# A nanobody against the thiosulfate sulfurtransferase GlpE

The target is bacterial GlpE: MSTFKHLSVDQAQQLLQDDNCQIVDIRDQQSYSLNHIEGATHLHNENVAGFVDAADKNAPLIVYCYHGNSSQGAAQYFANQGFAEVYSMDGGFEQWRQLYPSVSDN

The starting nanobody, numbered sequentially along its chain, is: DVQLVESGGGVVQPGGSLRLSCVASGYTSDIAIMGWYRQAPGKEREKVAHILRSGTAYYADSAKGRFTISRDESKNTVYLQMNSLRPEDTAAYYCRARGRDPPIPYWGQGTLVTVSS

A model of the two together, with the target as the first chain:
């Protein structure tokens, strides 16, 4: 049975140096637009099916939310969709932004 | 259709320089990551460098200090400036680009770099 793994903010920063690593932000649109991890795809109800269809399921996938709680459920969902290496980032974006750079849509 | 077209390969002597370019076309969203890979005869393809839209760049150990990756967002172009070239840099160099949504990677056809006296 496929399942997700936990990933610290520091481990996520290191994994993101792999240009195959995929990262998704499941926070609300306004939070994403204001500030997010560079390269993150904003996932929402309208694009999640398209993402699952198109993404490389053999490449690492990091899922993050505000604090690392709801991202665990989302990570398990992606593991169930056949993603072989799925992580939920502990501490979420709120911990990330205290340690590492982020970008805005504008 | 997404297309990546490399240019700038050629033959140079050891210690020489080359500048590779790769132009991306056909993207409908922003290109999150652009980069360069290479494959020498008899070896597996390896990453050389990649660069994010912000300009943050990452290099393989073999490239650090000698190669510089850069990108021009207005032209959807990534460059690889290769200095102090060595015979072991001889390879086919491939451009790679990945969009943000969805994150599908695309590859160019490659450009050949030969470093020999």
């Amino acid at each position: 049975m496929s399942t997700f793994k936990h990933l610290s903010v520091d481990q996520a920063q290191q994994l993101l140096q792999d240009d195959n690593c995929q990262i998704v932000d499941i926070r609300d649109q306004q939070s994403y637009s204001l500030n997010h991890i560079e390269g993150a795809t904003h996932l929402h109800n309208e694009n999640v099916a398209g993402f699952v269809d198109a993404a490389d399921k053999n490449a690492p996938l990091i899922v993050y939310c505000y604090h690392g709680n709801s991202s665990q459920g989302a990570a398990q969902y992606f593991a169930n969709q056949g993603f072989a290496e799925v992580y939920s980032m502990d501490g979420g974006f709120e911990q990330w932004r205290q340690l590492y750079p982020s970008v805005s849509d504008n | 259709d997404v297309q990546l077209v490399e240019s700038g390969g050629g033959v140079v002597q050891p210690g020489g320089s080359l500048r590779l370019s790769c132009v991306a076309s056909g993207y409908t969203s922003d290109i999150a990551i652009m980069g360069w890979y290479r494959q020498a005869p008899g070896k597996e393809r390896e990453k050389v460098a990649h660069i994010l839209r912000s300009g943050t760049a990452y290099y393989a150990d073999s490239a650090k200090g000698r190669f510089t990756i850069s990108r021009d967002e207005s032209k959807n172009t990534v460059y690889l400036q290769m200095n102090s070239l060595r015979p072991e840099d001889t390879a086919a160099y491939y451009c790679r680009a990945r969009g943000r949504d969805p994150p599908i990677p695309y590859w160019g056809q490659g450009t050949l770099v030969t470093v020999s006296s």

All structures and changes in binding described here come from prediction, and none has been measured.

## The CDR3 loop

The first mutant changes the binder's proline 103 to tryptophan, and it is predicted to be a far weaker hit than the starting design. Pro103, in CDR3, rests against the target's Gln22 and Phe51, whereas the tryptophan version finds no convincing way to dock. The indole may be too large for the site, or the loop may need proline's rigidity.

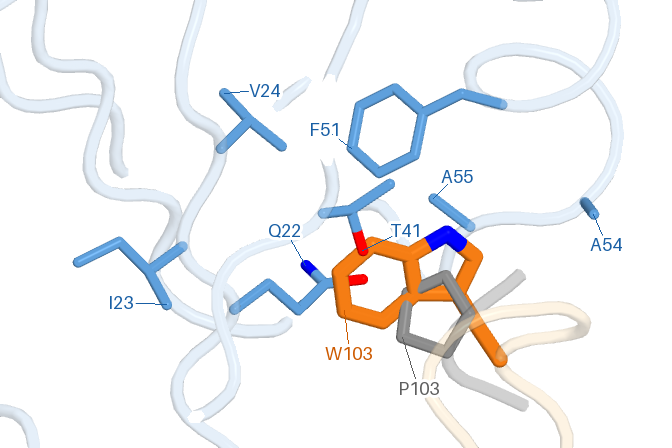
Proline 103 to tryptophan near the target's Gln22, Phe51 and Ala54, with the old side chain gray, the new one orange and target residues blue. In every panel, a dashed line is a polar contact in that particular model; a bond that most other predictions lack is treated as absent in the text.

The next mutant combines alanine 32 to aspartate in CDR1 with aspartate 101 to tyrosine in CDR3, and it binds more strongly than the starting design in the prediction. Ala32 has no lasting contact, but Asp32 leans on the target's Gly39. Asp101 touches the target's Thr41 and hydrogen-bonds to its Asn47; the tyrosine spreads over both, reaches Gly50 and Phe51, and bonds to the Asn47 backbone. The binder's Arg100 also gains a salt bridge to the target's Asp105. Either substitution could be responsible, and both go forward as the current lead.

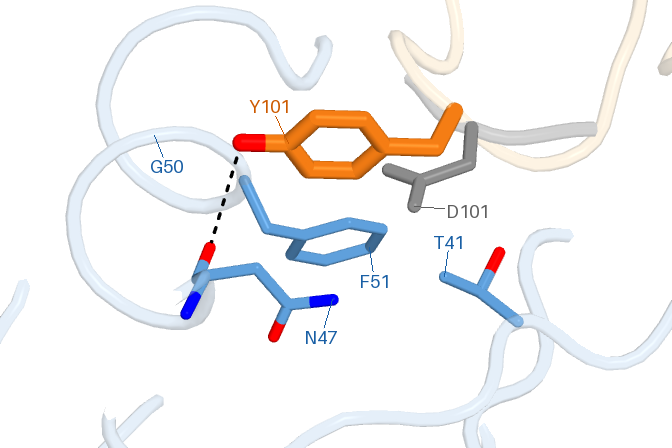
Aspartate 101 to tyrosine, with the target's Thr41, Asn47, Gly50 and Phe51.

## CDR2 and CDR3 around the target's Gln17 and Asp19

With histidine 50 to tyrosine, tyrosine 58 to histidine and isoleucine 104 to aspartate in place, the modelled binder badly underperforms the current lead. In the lead, CDR2's His50 and Tyr58 lie against the target's Asp19 and Gln17 respectively, and Ile104 covers its Ala54. The mutant has no reliable pose. A carboxylate is a poor partner for an alanine methyl, but any of these substitutions could do the damage.

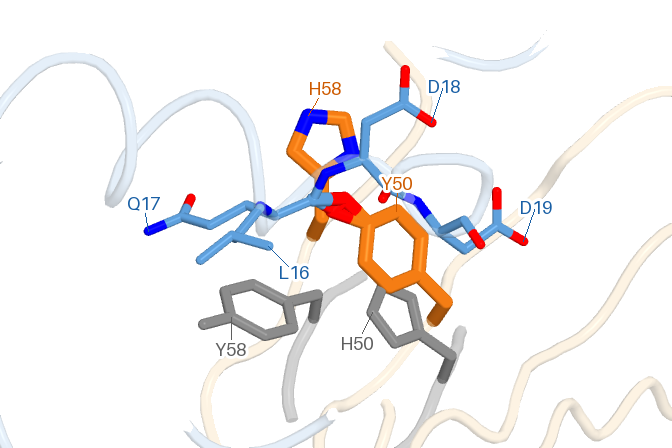
Histidine 50 to tyrosine and tyrosine 58 to histidine, with target residues Leu16 to Asp19.

Changing tyrosine 58 to methionine and proline 103 to valine makes the binder much less sticky in the model. Tyr58 lies on the target's Gln17, and Pro103 now sits on its Phe51, Ala54 and Ala55, but the replacements yield no trustworthy complex. Both are hydrophobic, so I suspect that ring shape or stiffness matters at one position or both.

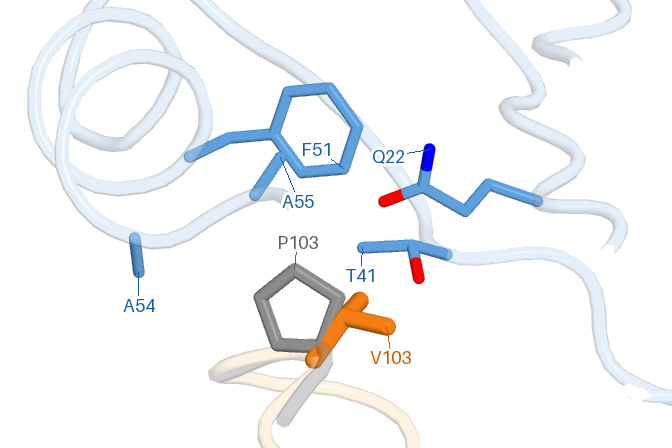
Proline 103 to valine, with the target's Gln22, Phe51, Ala54 and Ala55.

The binder with arginine 53 to leucine and arginine 96 to tyrosine is computed to be a far weaker hit. Position 53 bonds to the target's Glu38 through its main chain, which leucine preserves. Arg96, however, forms a salt bridge with the target's Asp19 and a hydrogen bond with Asn20, while tyrosine only grazes Asp19. That lost charge pair is the likelier cause, although both substitutions remove positive charge facing an acidic surface.

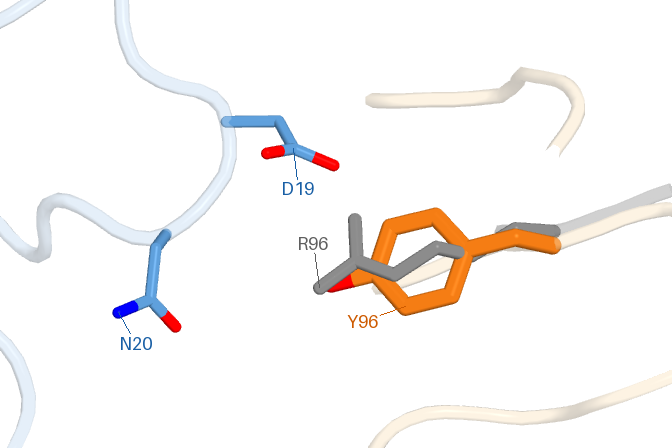
Arginine 96 to tyrosine, with the target's Asp19 and Asn20.

Tyrosine 58 to arginine, on its own, is predicted to bind less strongly than the current lead. The arginine still lies against the target's Gln17 and even adds a hydrogen bond to it. The contacts therefore do not explain the drop; perhaps an exposed bond cannot pay for ordering such a flexible side chain.

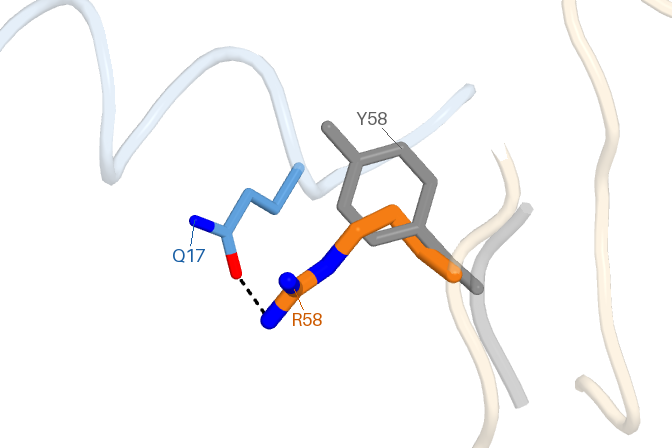
Tyrosine 58 to arginine, with the target's Gln17.

## The target's Thr41 and Ala54, and the Asp19 loop

With tyrosine 101 to histidine and isoleucine 104 to leucine, the binder is expected to underperform the current lead. Histidine keeps the target's Thr41 and bonds to its His42 backbone, but gives up Asn47, Gly50 and Phe51. Leu104 covers the target's Ala54 as isoleucine does, while the binder's Pro103 slips off Ala54 and Ala55. The loop seems to sit differently, and either substitution might shift it.

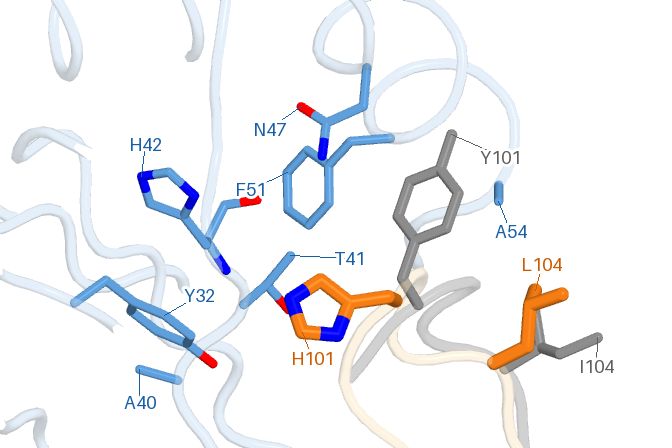
Tyrosine 101 to histidine and isoleucine 104 to leucine, with the target's Thr41, His42, Asn47, Phe51 and Ala54.

Pairing histidine 50 to tyrosine with arginine 96 to asparagine sharply lowers predicted stickiness. Both original residues meet the target's Asp19, the histidine by packing and the arginine by a salt bridge, and no dependable pose survives their replacement. Asparagine is short and neutral, so it could not recreate that bridge.

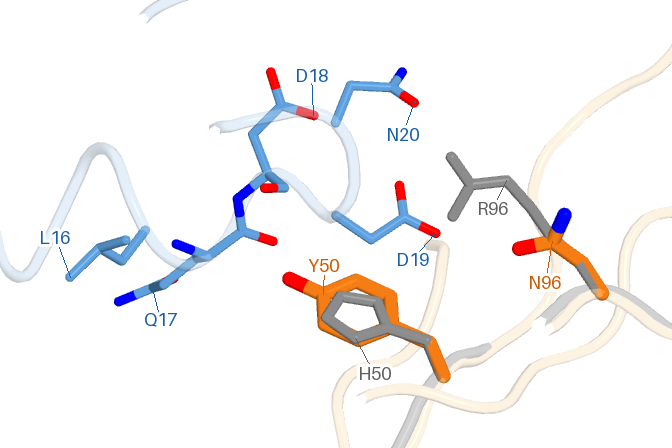
Histidine 50 to tyrosine and arginine 96 to asparagine, laid onto the earlier design's pose, with target residues Leu16 to Asn20.

Histidine 50 to arginine with arginine 100 to phenylalanine gives a far weaker predicted hit, with no settled pose. Besides altering the contact with the target's Asp19, this removes a busy side chain. Arg100 runs along the target's Gly39 to Thr41, hydrogen-bonds to its Tyr32 and pairs with its Asp105. Phenylalanine can offer neither polar interaction, though its share of the loss is unknown.

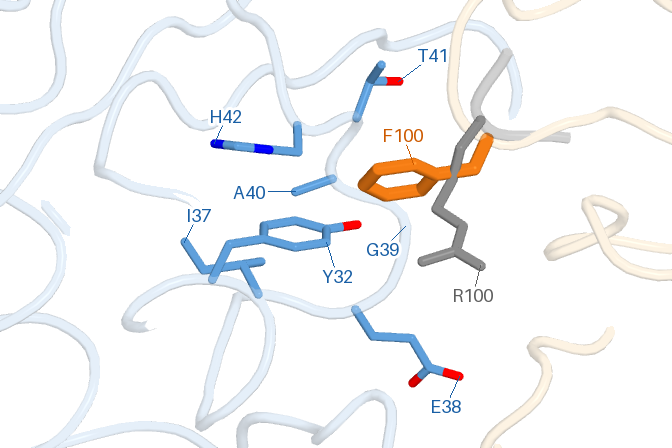
Arginine 100 to phenylalanine, laid onto the earlier design's pose, with the target's Tyr32 and Ile37 to His42.

A mutant carrying aspartate 32 to arginine, leucine 52 to lysine and proline 103 to arginine is modelled as binding much less strongly. Arg32 leaves the target's Gly39, Lys52 merely lies against Glu38 as leucine does, and Arg103 keeps Ala55 but loses Phe51 and Ala54. The binder's Ile104 also comes off Ala54. Extra positive charge seems of little use without well-placed partners.

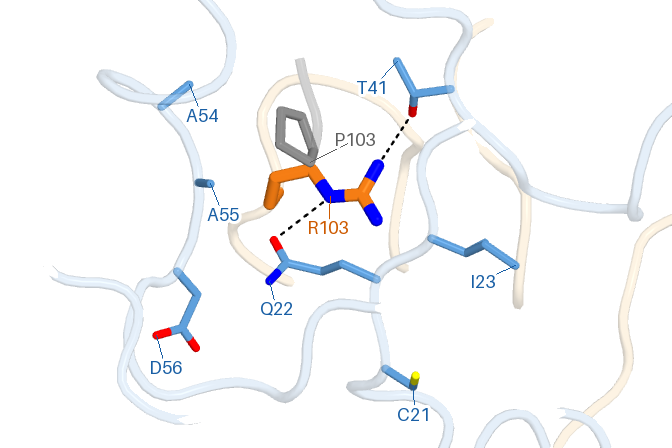
Proline 103 to arginine, with the target's Gln22, Thr41, Ala54, Ala55 and Asp56.

With isoleucine 104 to valine alone, the binder roughly matches the current lead in the prediction. Valine covers the target's Ala54 just as isoleucine does, suggesting that the extra carbon contributes little. The lead keeps its isoleucine.

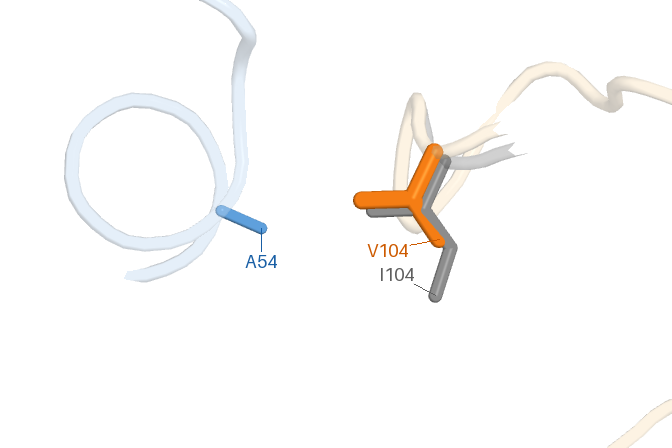
Isoleucine 104 to valine, with the target's Ala54.

Histidine 50 to lysine, also alone, leaves the binder far less sticky by computation. One might expect lysine to welcome the target's Asp19, against which the histidine packs, yet no credible complex forms. I infer that the compact imidazole's fit matters more than charge. This could also account for the earlier mutants with tyrosine or arginine here.

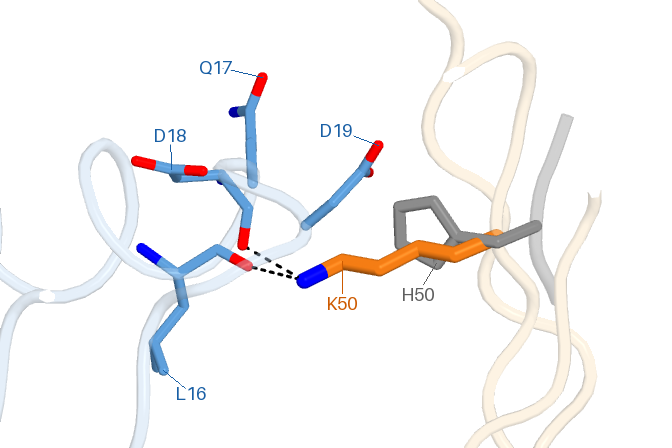
Histidine 50 to lysine, with target residues Leu16 to Asp19.

The binder with arginine 98 to asparagine and isoleucine 104 to methionine is a much weaker predicted hit and lacks a well-defined pose. Arg98 hydrogen-bonds to the target's backbone at Asp19 and Cys21, a reach asparagine probably cannot match. Since position 104 accepts valine against the target's Ala54, I suspect the lost arginine, but methionine is not tested separately.

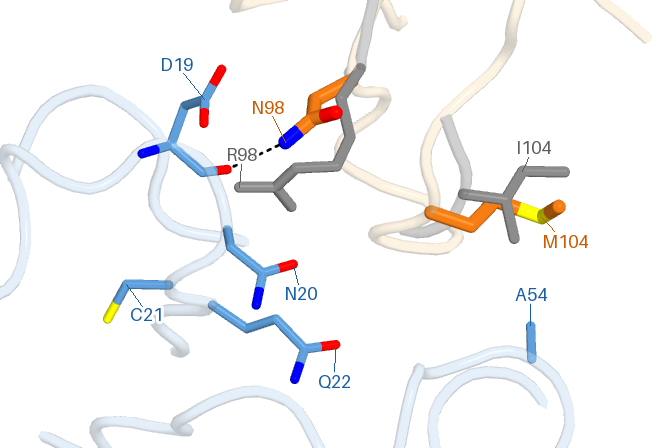
Arginine 98 to asparagine and isoleucine 104 to methionine, with target residues Asp19 to Gln22 and Ala54.

Histidine 50 to asparagine together with tyrosine 101 to glycine is expected to bind far less strongly, and its placement is uncertain. The imidazole against the target's Asp19 goes, as does the ring over its Thr41, Asn47, Gly50 and Phe51. Glycine may loosen CDR3, but changing His50 could be enough by itself.

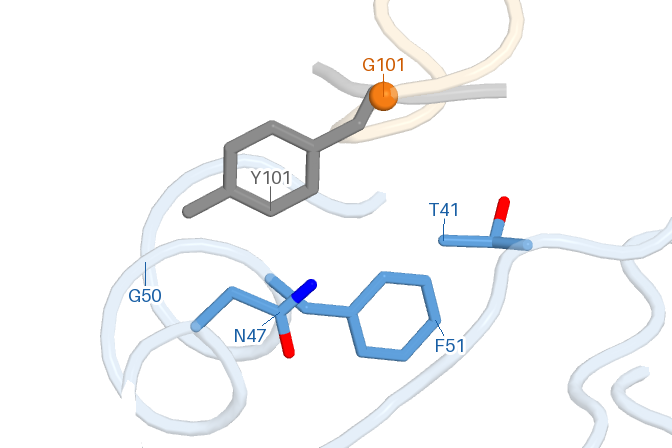
Tyrosine 101 to glycine, with the target's Thr41, Asn47, Gly50 and Phe51.

## The target's Leu16 and the stretch from Glu38 to Thr41

With leucine 52 to arginine in CDR2, the binder is predicted to outbind the current lead. Leucine only rests on the target's Glu38; arginine keeps that contact and hydrogen-bonds to the Leu16 backbone. The binder's His50 gains a bond to the target's Gln17 backbone too. The guanidinium apparently ties together two stretches of GlpE, which the earlier lysine does not do, and this outweighs the binder's Asp32 now lying near the like-charged Glu38. This mutant becomes the current lead.

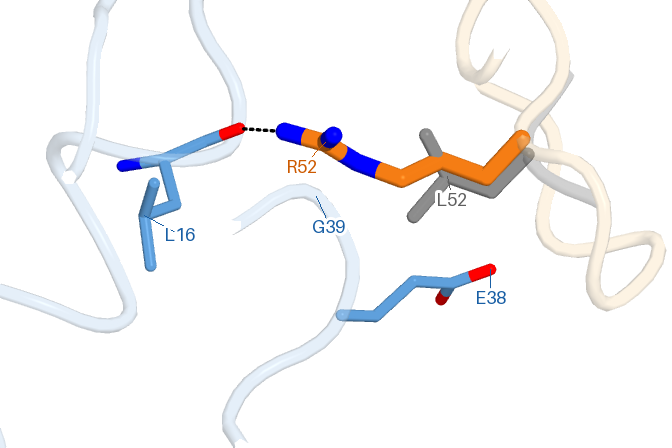
Leucine 52 to arginine, with the target's Leu16, Glu38 and Gly39.

Changing arginine 52 to methionine, arginine 98 to lysine and arginine 100 to isoleucine reduces modelled stickiness. Met52 stays on the target's Glu38 but cannot bond to Leu16. Lys98 holds the target's Asn20 backbone and releases Cys21. Ile100 keeps the main-chain bond to the target's Thr41 but loses Tyr32 and Asp105. Each sheds polar contacts, so the cost may be shared.

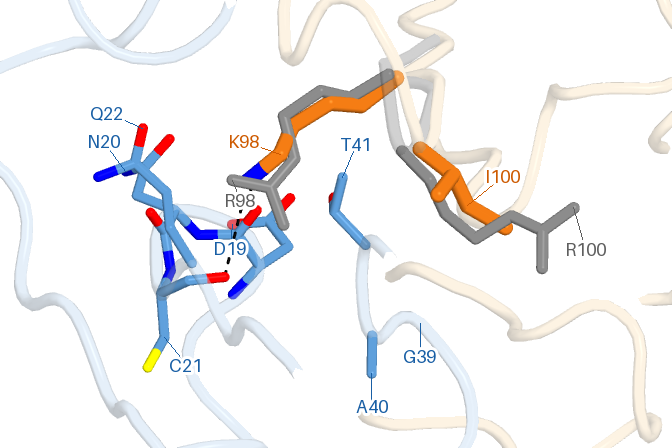
Arginine 100 to isoleucine and arginine 98 to lysine, with target residues Asp19 to Gln22 and Gly39 to Thr41.

Isoleucine 33 to leucine with arginine 100 to serine is computed to be a weaker hit than the current lead. In CDR1, Leu33 touches the target's Asp19 as isoleucine does. Ser100 retains the main-chain bond to the target's Thr41 but no longer reaches Tyr32, Gly39, Ala40 or Asp105. The shortened side chain is the more plausible cause.

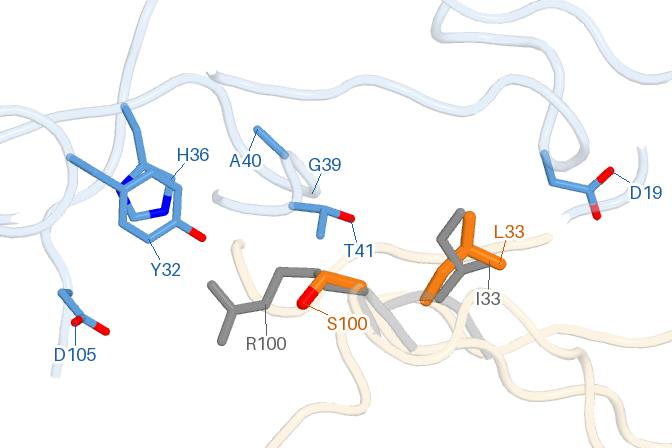
Arginine 100 to serine and isoleucine 33 to leucine, with the target's Asp19, Tyr32, Gly39 to Thr41 and Asp105.

The mutant combining serine 29 to aspartate, glycine 99 to leucine and tyrosine 101 to serine is predicted to bind more strongly than the current lead. Positions 29 and 99 make no lasting target contact before or after, and Ser101 keeps only the target's Thr41. Nearby, the binder's Arg98 regains a bond to the Asp19 backbone, Pro102 settles on Ala54, and Pro103 trades Ala54 for Gln22. The contacts do not clearly explain the gain, although replacing glycine might steady the loop. All three substitutions enter the current lead, so the tyrosine is dispensable in this setting.

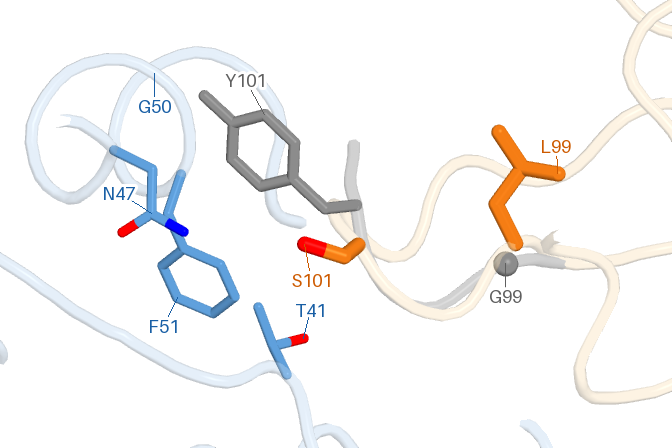
Tyrosine 101 to serine and glycine 99 to leucine, with the target's Thr41, Asn47, Gly50 and Phe51.

With arginine 52 to phenylalanine, the modelled binder falls far short of the current lead. The ring lies on the target's Glu38 and Gly39 but cannot bond to Leu16. The binder's His50 and Arg53 also lose their bonds to the target's Gln17 and Glu38 respectively, suggesting that the ring unseats its CDR2 neighbours.

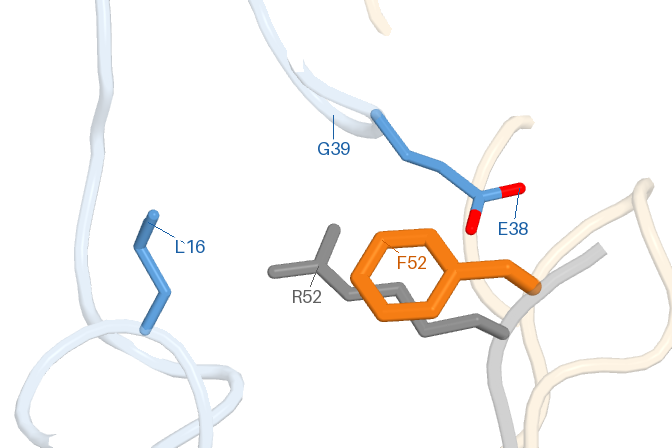
Arginine 52 to phenylalanine, with the target's Leu16, Glu38 and Gly39.

## What GlpE wants from a binder

The best design overall carries serine 29 to aspartate, alanine 32 to aspartate, leucine 52 to arginine, glycine 99 to leucine and aspartate 101 to serine. It docks convincingly and is predicted to bind far better than the start.

Its sequence is: DVQLVESGGGVVQPGGSLRLSCVASGYTDDIDIMGWYRQAPGKEREKVAHIRRSGTAYYADSAKGRFTISRDESKNTVYLQMNSLRPEDTAAYYCRARLRSPPIPYWGQGTLVTVSS

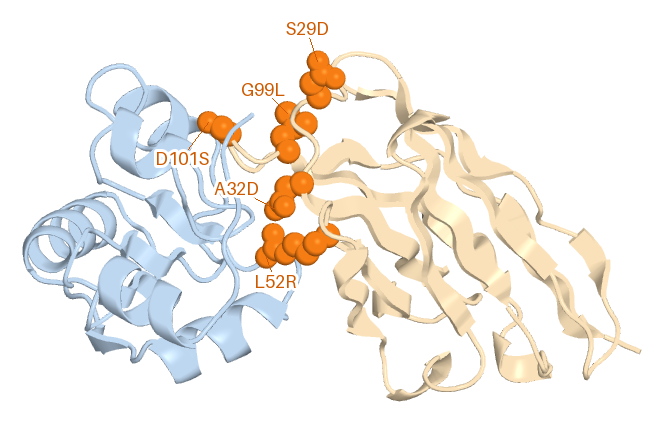
The final complex, with the target pale blue, the binder pale orange and side chains that differ from the start as orange spheres.

The predictions favor a binder that surrounds the target's Asp19 loop. Arg96 supplies a salt bridge, Arg98 bonds to the backbone and His50 fits alongside, supported by the binder's Ile33 and its framework residues Tyr37 and Lys47. They also favor Arg52 reaching the target's Leu16 backbone, Tyr58 against its Gln17, and Arg100 extending toward its Tyr32. The binder's Arg53 and Ser54 hold the target's Glu38 through their main chains and the serine hydroxyl.

Over the target's Phe51 and Ala54, the preference is for compact nonpolar residues: the prolines at 102 and 103, and isoleucine or valine at 104. Position 101 is less clear, since both tyrosine and serine appear in improved designs.

The clearest things to avoid are lysine at 50, phenylalanine at 52, arginine at 58 and tryptophan at 103, each of which lowers predicted binding on its own. Replacing Arg96, Arg98 or Arg100 also looks costly, though that evidence comes only from combined substitutions. Positive charge appears to pay on this acidic surface only where the side chain fits and can reach a partner.